A minibinder against D-aminoacyl-tRNA deacylase

The starting design is a 67-residue minibinder that lies against the D-aminoacyl-tRNA deacylase of Desulfotalea psychrophila. All structures and binding effects described here are computed, not measured.

Target sequence: MRAVIQRSKEASVTVANNIVGEIEHGLVVFLGVQASDTEKEIKWMAEKIRHLRIFEDDEGKMNHSLQDRGGKMLIVSQFTLYGDCRKGRRPSYSQAANPEFAKRIYDLFIEEVKKSGLEVATGIFQADMDVQLINDGPVTMLLDSEKIF

Starting design: GVRVYSRPEPIPYTREEAERIADRYIESFRRQGMEVKRVYRFTRRGWYNFIIVMEDMIFINQVRLKN

In and just before the binder's fourth strand, D56, I58 and I60 pair backbone to backbone with target D144, L142 and T140. Between them, binder M57 and F59 cover a hydrophobic patch formed by target L52, V139, M141 and L143, while binder D56 forms a salt bridge with target K48. The binder's helix sets Y25, F29 and Q32 against target M62, I54 and R53, and its first strand rests Y5 and R7 on target I134. Mutations always refer to the binder.

1. Consider R24->K, F59->Y and I60->K, which together are predicted to worsen binding greatly. The variant has no reliable placement, so only the old contacts offer clues. Binder F59 lies on target V139 and M141, binder I60 on target T140, and binder R24 merely grazes target G60. A new hydroxyl and a new charge may be costly to bury along this strand, but their effects cannot be separated. The starting design remains the running best.

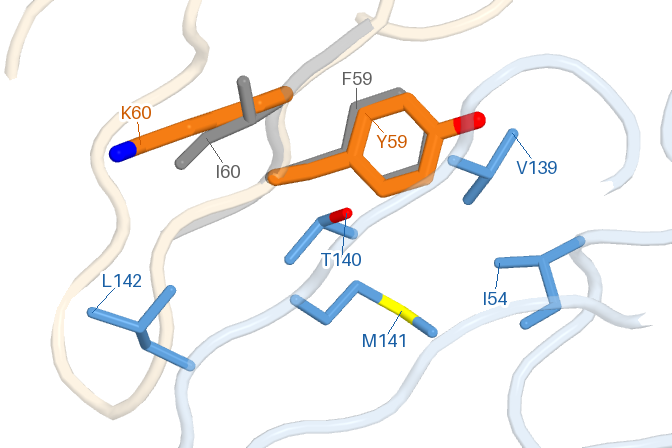
F59->Y and I60->K laid onto the earlier pose, with old side chains gray, new ones orange, and target I54, V139, T140, M141 and L142 blue. These views use one predicted model apiece and draw its polar contacts as dashes; the text follows the consensus of the predictions, so the two can differ.

2. The P10->G, D23->E and Y25->F variant's predicted engagement with the target intensifies. Binder residue 25 gives up its hydrogen bond to target E56, and its ring now rests on target I54 as well as M62, nonpolar partners that suit phenylalanine. Binder G10 brushes target G137, while residue 23 still makes no lasting contact. Binder G1, V2 and R3 also gain contacts with target D128, Q78 and M129. Better helix packing or a more flexible loop after the first strand could be responsible. All three mutations are carried forward.

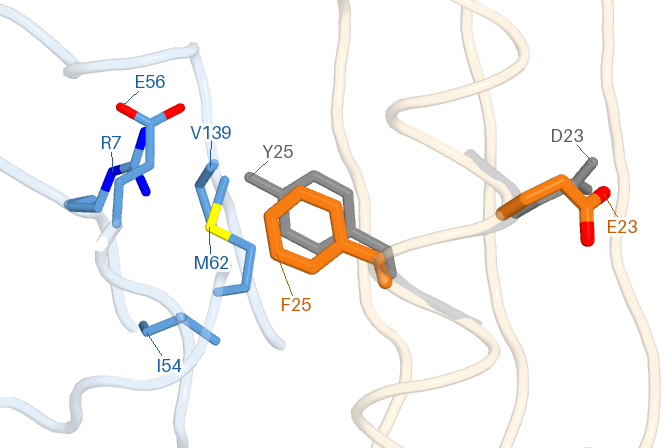
Y25->F and D23->E, with target R7, I54, E56, M62 and V139.

3. G1->E, V4->S and F29->M, when placed in the running best, shift predicted binding very unfavorably. No dependable pose emerges. Beforehand, binder G1 hydrogen-bonds to target D128 and M129, V4 sits on target F30, and F29 on target I54. Glutamate might repel the aspartate, serine offers little hydrophobic surface, and methionine lacks the flat ring; any of these could contribute.

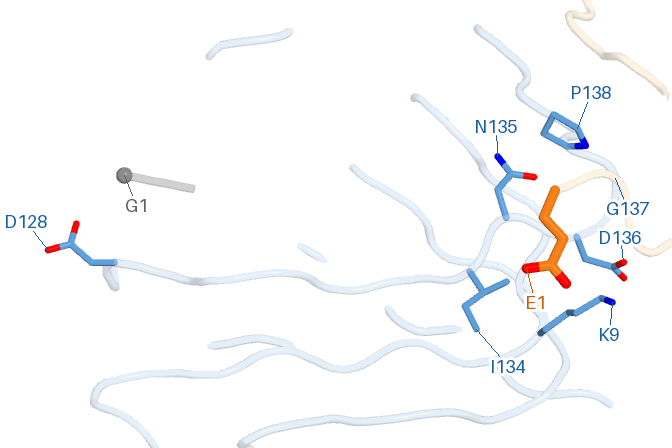
G1->E superimposed on the earlier pose, with target K9, D128 and I134 through P138.

4. Consider G1->K, V53->M and Q62->I, which tend to worsen modelled binding. Binder K1 preserves glycine's backbone bonds to target D128 and M129. Binder M53, however, loses a faint contact with target F149, and I62 only skims target P138, where glutamine both packs and pairs its backbone. Binder W47 also leaves that proline and E9 loses its bond to target G137, suggesting a loosened hold on this target loop.

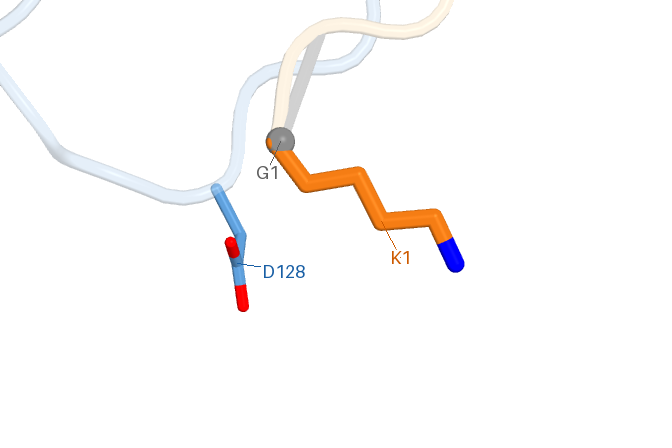
G1->K, with target D128.

5. With Y5->R, I58->Y and Q62->I, the variant's computed engagement with the target fades. Binder R5 keeps the backbone pairing with target V131 and L133 but lacks the ring's packing on target D130 and Q132. Binder Y58 reproduces isoleucine's contacts, while I62 again slips from target P138. Lost packing at binder position 5 or 62 is therefore a plausible cause.

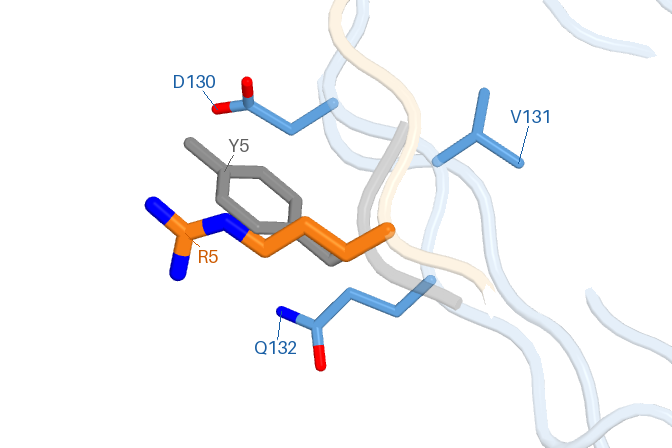
Y5->R, with target D130, V131 and Q132.

6. Placed in the running best, G1->R, Q32->E and I60->Y shift expected binding sharply for the worse. The original residues bond to target D128 and M129, lean on target R53, and pair with target T140, respectively. The variant cannot be positioned with confidence, and these old contacts do not reveal which mutation is responsible.

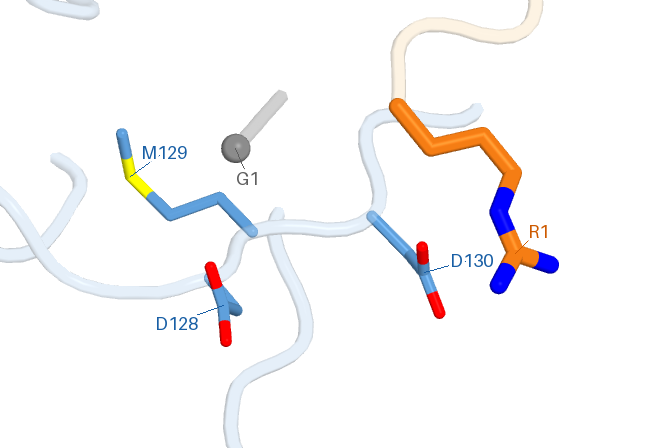
G1->R overlaid on the earlier pose, with target D128, M129 and D130.

7. Consider V4->L, which alone is predicted to worsen binding severely. Binder V4 rests on target F30, within a strand whose backbone pairs with target M129 through N135. With leucine, the complex has no well-defined arrangement. Both side chains are hydrophobic, so valine's compact, beta-branched shape, which favors a strand, probably matters here.

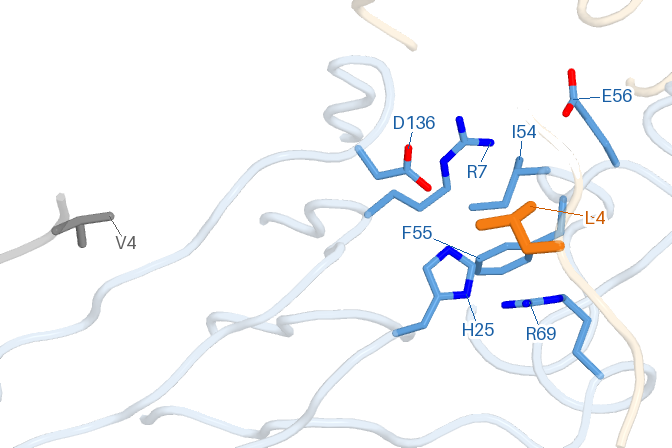
V4->L laid onto the earlier pose, with target R7, H25, I54, F55, E56, R69 and D136.

8. The Q32->E, M34->Q and M57->V variant's modelled engagement falls steeply, leaving no trustworthy pose. In the running best, binder M57 reaches across target L52, M141 and L143, a span that valine may be too short to cover. Binder M34 lightly touches target K48 and L52, and Q32 leans on target R53. Glutamate might seem a natural partner for that arginine, but it does not rescue this combination.

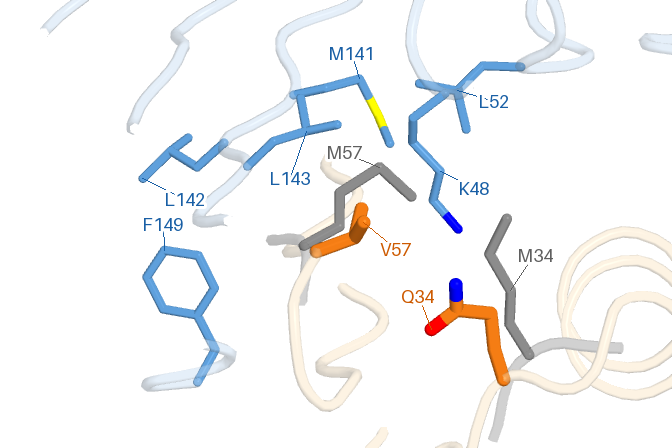
M57->V and M34->Q, with target K48, L52, M141, L142, L143 and F149.

9. Q62->R, when placed in the running best, shifts computed binding very unfavorably. Binder Q62 lies against target P138 and hydrogen-bonds to it through the backbone; with arginine, the binder's placement becomes uncertain. A longer, charged side chain may be hard to accommodate beside this loop.

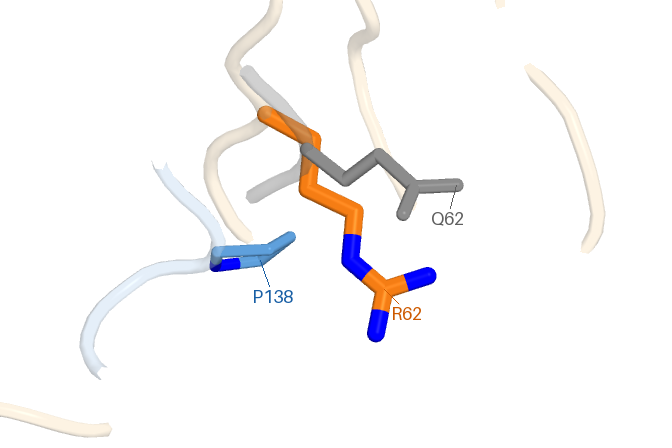
Q62->R, with target P138.

10. Consider R7->V, P8->F and S28->V, which are expected to worsen binding. The local contacts do not explain it: binder V7 retains arginine's contacts, F8 touches target N135 in addition to P138, and V28 settles onto target M62. The cost may lie next door, where binder E9 loses its salt bridge with target K9 and its packing on target I134.

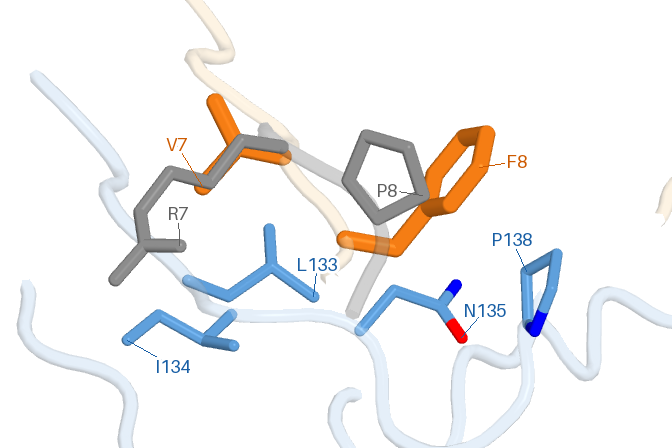
R7->V and P8->F, with target L133, I134, N135 and P138.

11. The V4->M variant's engagement with the target is predicted to fade. Valine's contact with target F30 gives way to an unresolved binding mode. Methionine is less damaging than leucine, perhaps because its unbranched chain adapts more easily, but the site again appears to prefer the shorter valine.

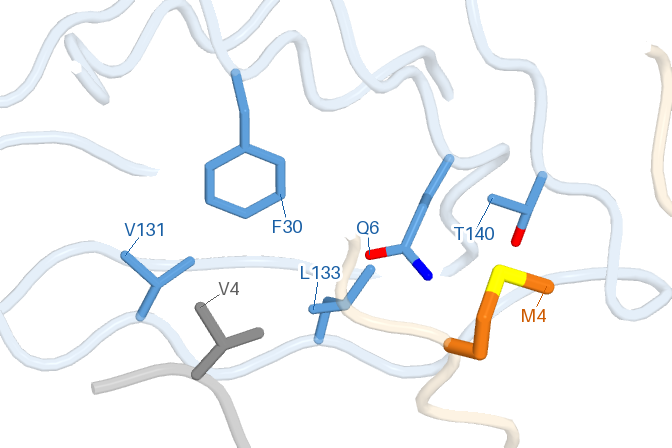
V4->M superimposed on the earlier pose, with target Q6, F30, V131, L133 and T140.

12. W47->F, introduced into the running best, causes a large unfavorable shift in modelled binding. Binder W47 reaches from the third strand to target P138, and the phenylalanine variant finds no convincing pose. Proline rings stack well on aromatic faces, so the broad indole may supply coverage that a smaller ring cannot. It may also support the binder's own fold.

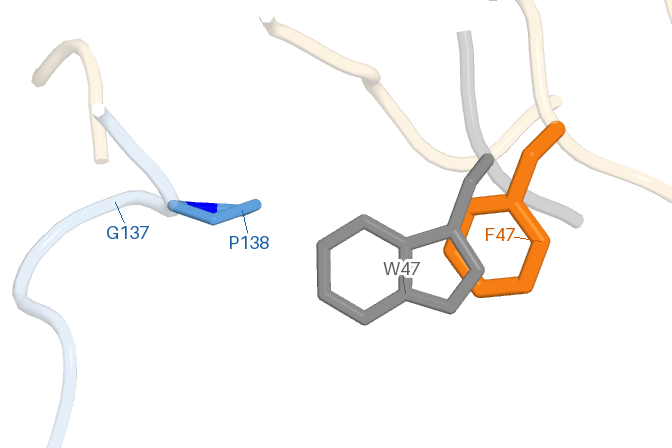
W47->F, with target G137 and P138.

13. Consider K37->W, M54->L and F59->M, which tend to worsen predicted binding. Binder W37 forfeits lysine's hydrogen bond to the backbone of target F149, L54 loses a glancing contact there, and binder E55 no longer pairs with it either. Binder M59 still meets target M141 but misses V139. A released target C-terminus and thinner coverage of the hydrophobic patch may outweigh new contacts from the binder's helix.

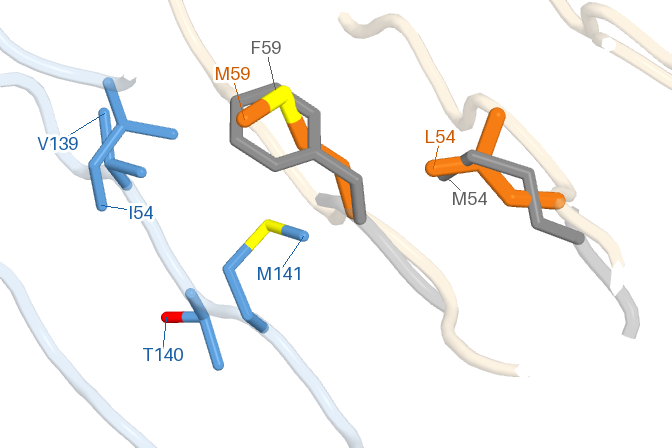
F59->M and M54->L, with target I54, V139, T140 and M141.

14. The R3->L, R7->W and E9->K variant's computed engagement drops sharply, and its position on the target is unclear. All three original residues pair through their backbones with the target stretch from M129 to G137. Binder E9 also forms the salt bridge with target K9, so reversing its charge could turn attraction into repulsion, although the other mutations may share the blame.

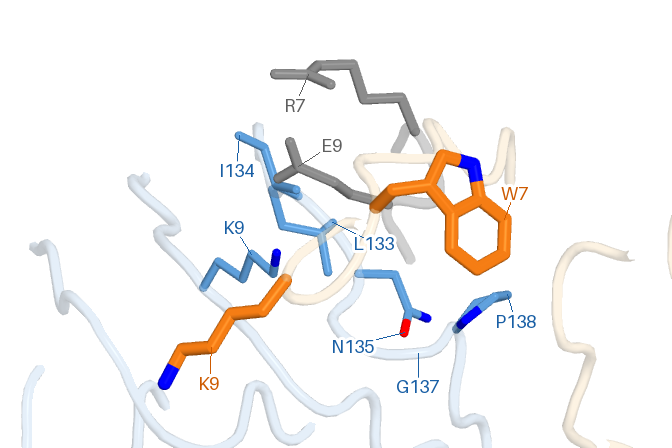
E9->K and R7->W overlaid on the earlier pose, with target K9, L133, I134, N135, G137 and P138.

15. Q62->F, when placed in the running best, shifts predicted binding strongly for the worse. Glutamine's packing and backbone bond at target P138 are replaced by no reliable arrangement. Although aromatic rings often suit proline, there may be too little room for one here, with binder P8 and W47 already against the same residue.

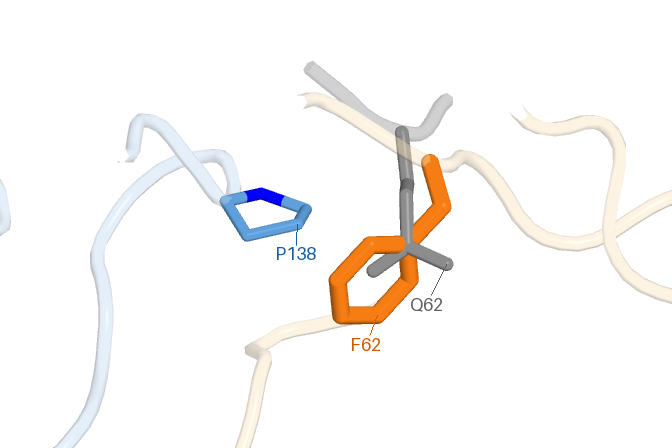
Q62->F, with target P138.

16. Consider Q62->S, which tends to worsen computed binding. Serine retains both the backbone bond and the packing with target P138, so the local contacts offer no explanation. The losses appear in the binder's first strand, where R3 unpairs from target M129 and V131, and Y5 leaves target D130. Glutamine may help seat the binder as a whole.

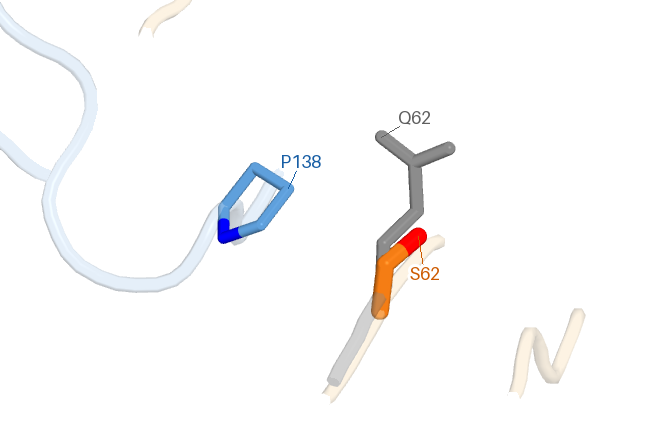
Q62->S, with target P138.

17. The I60->Y variant's predicted engagement with the target intensifies greatly. Binder Y60 keeps the backbone bond to target T140 but gives up isoleucine's packing there, while neighboring binder N61 comes to rest on target V139. The fourth strand may sit more favorably, though these modest changes hardly explain so large a gain. The loss in variant 6 thus seems to arise from its other mutations or from the combination. I60->Y is carried forward.

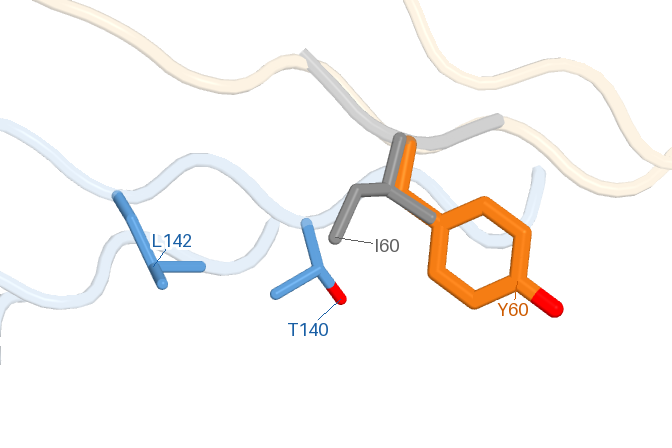
I60->Y, with target T140 and L142.

18. R3->D, when placed in the running best, shifts expected binding very unfavorably. Binder R3 pairs its backbone with target M129 and V131, whereas the aspartate variant has no credible pose. Aspartate is a poor strand former and would bring negative charge near target D128 and D130, and either property could disturb the pairing. The running best keeps its arginine.

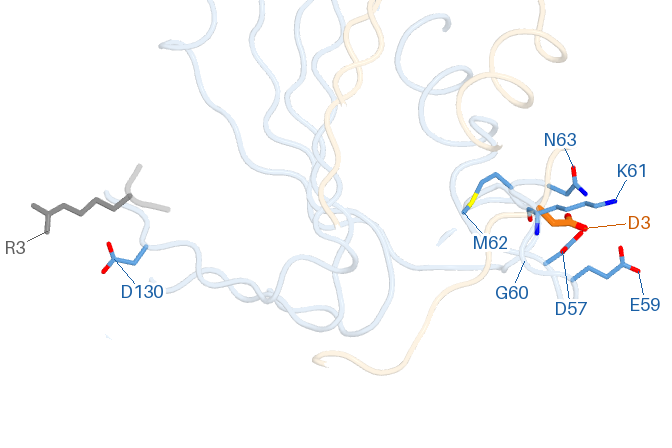
R3->D laid onto the earlier pose, with target D57, E59 through N63, and D130.

The best design overall is variant 17, which carries P10->G, D23->E, Y25->F and I60->Y. It is predicted to bind far better than the starting design, and its interface is modelled with confidence.

Final design: GVRVYSRPEGIPYTREEAERIAERFIESFRRQGMEVKRVYRFTRRGWYNFIIVMEDMIFYNQVRLKN

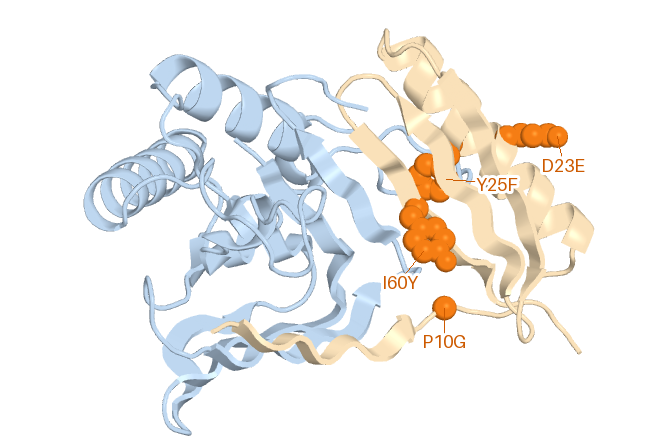
The whole final complex, with the target pale blue, the binder pale orange, and side chains that differ from the start as orange spheres.

The predictions favor a binder that pairs backbones with the target along M129 to G137 and along P138 to D144. On the binder's first strand, they prefer arginine to aspartate at position 3 and a compact valine at position 4 against target F30. An aromatic residue at binder position 5 and an acid at position 9, facing target K9, also appear useful, though that evidence comes from combined mutations. Around target P138, the preferred binder residues are tryptophan at 47 and glutamine at 62.

On the binder's fourth strand, tyrosine at 60 gives the only predicted gain traced to a single mutation. Beside it, the favored design keeps the large nonpolar M57 and F59 over target L52, V139, M141 and L143. It also sets binder F25 and F29 on target I54, binder D56 against target K48, and binder K37 on the backbone of target F149, although none of these is tested alone.

The predictions argue against longer side chains at binder position 4, aspartate at 3, a smaller ring at 47, and arginine, phenylalanine or serine at 62. More tentatively, they discourage reversing the charge at binder position 9 or shortening the side chain at 57. Even where a residue meets the target mainly through its backbone, its side chain can strongly affect the predicted binding.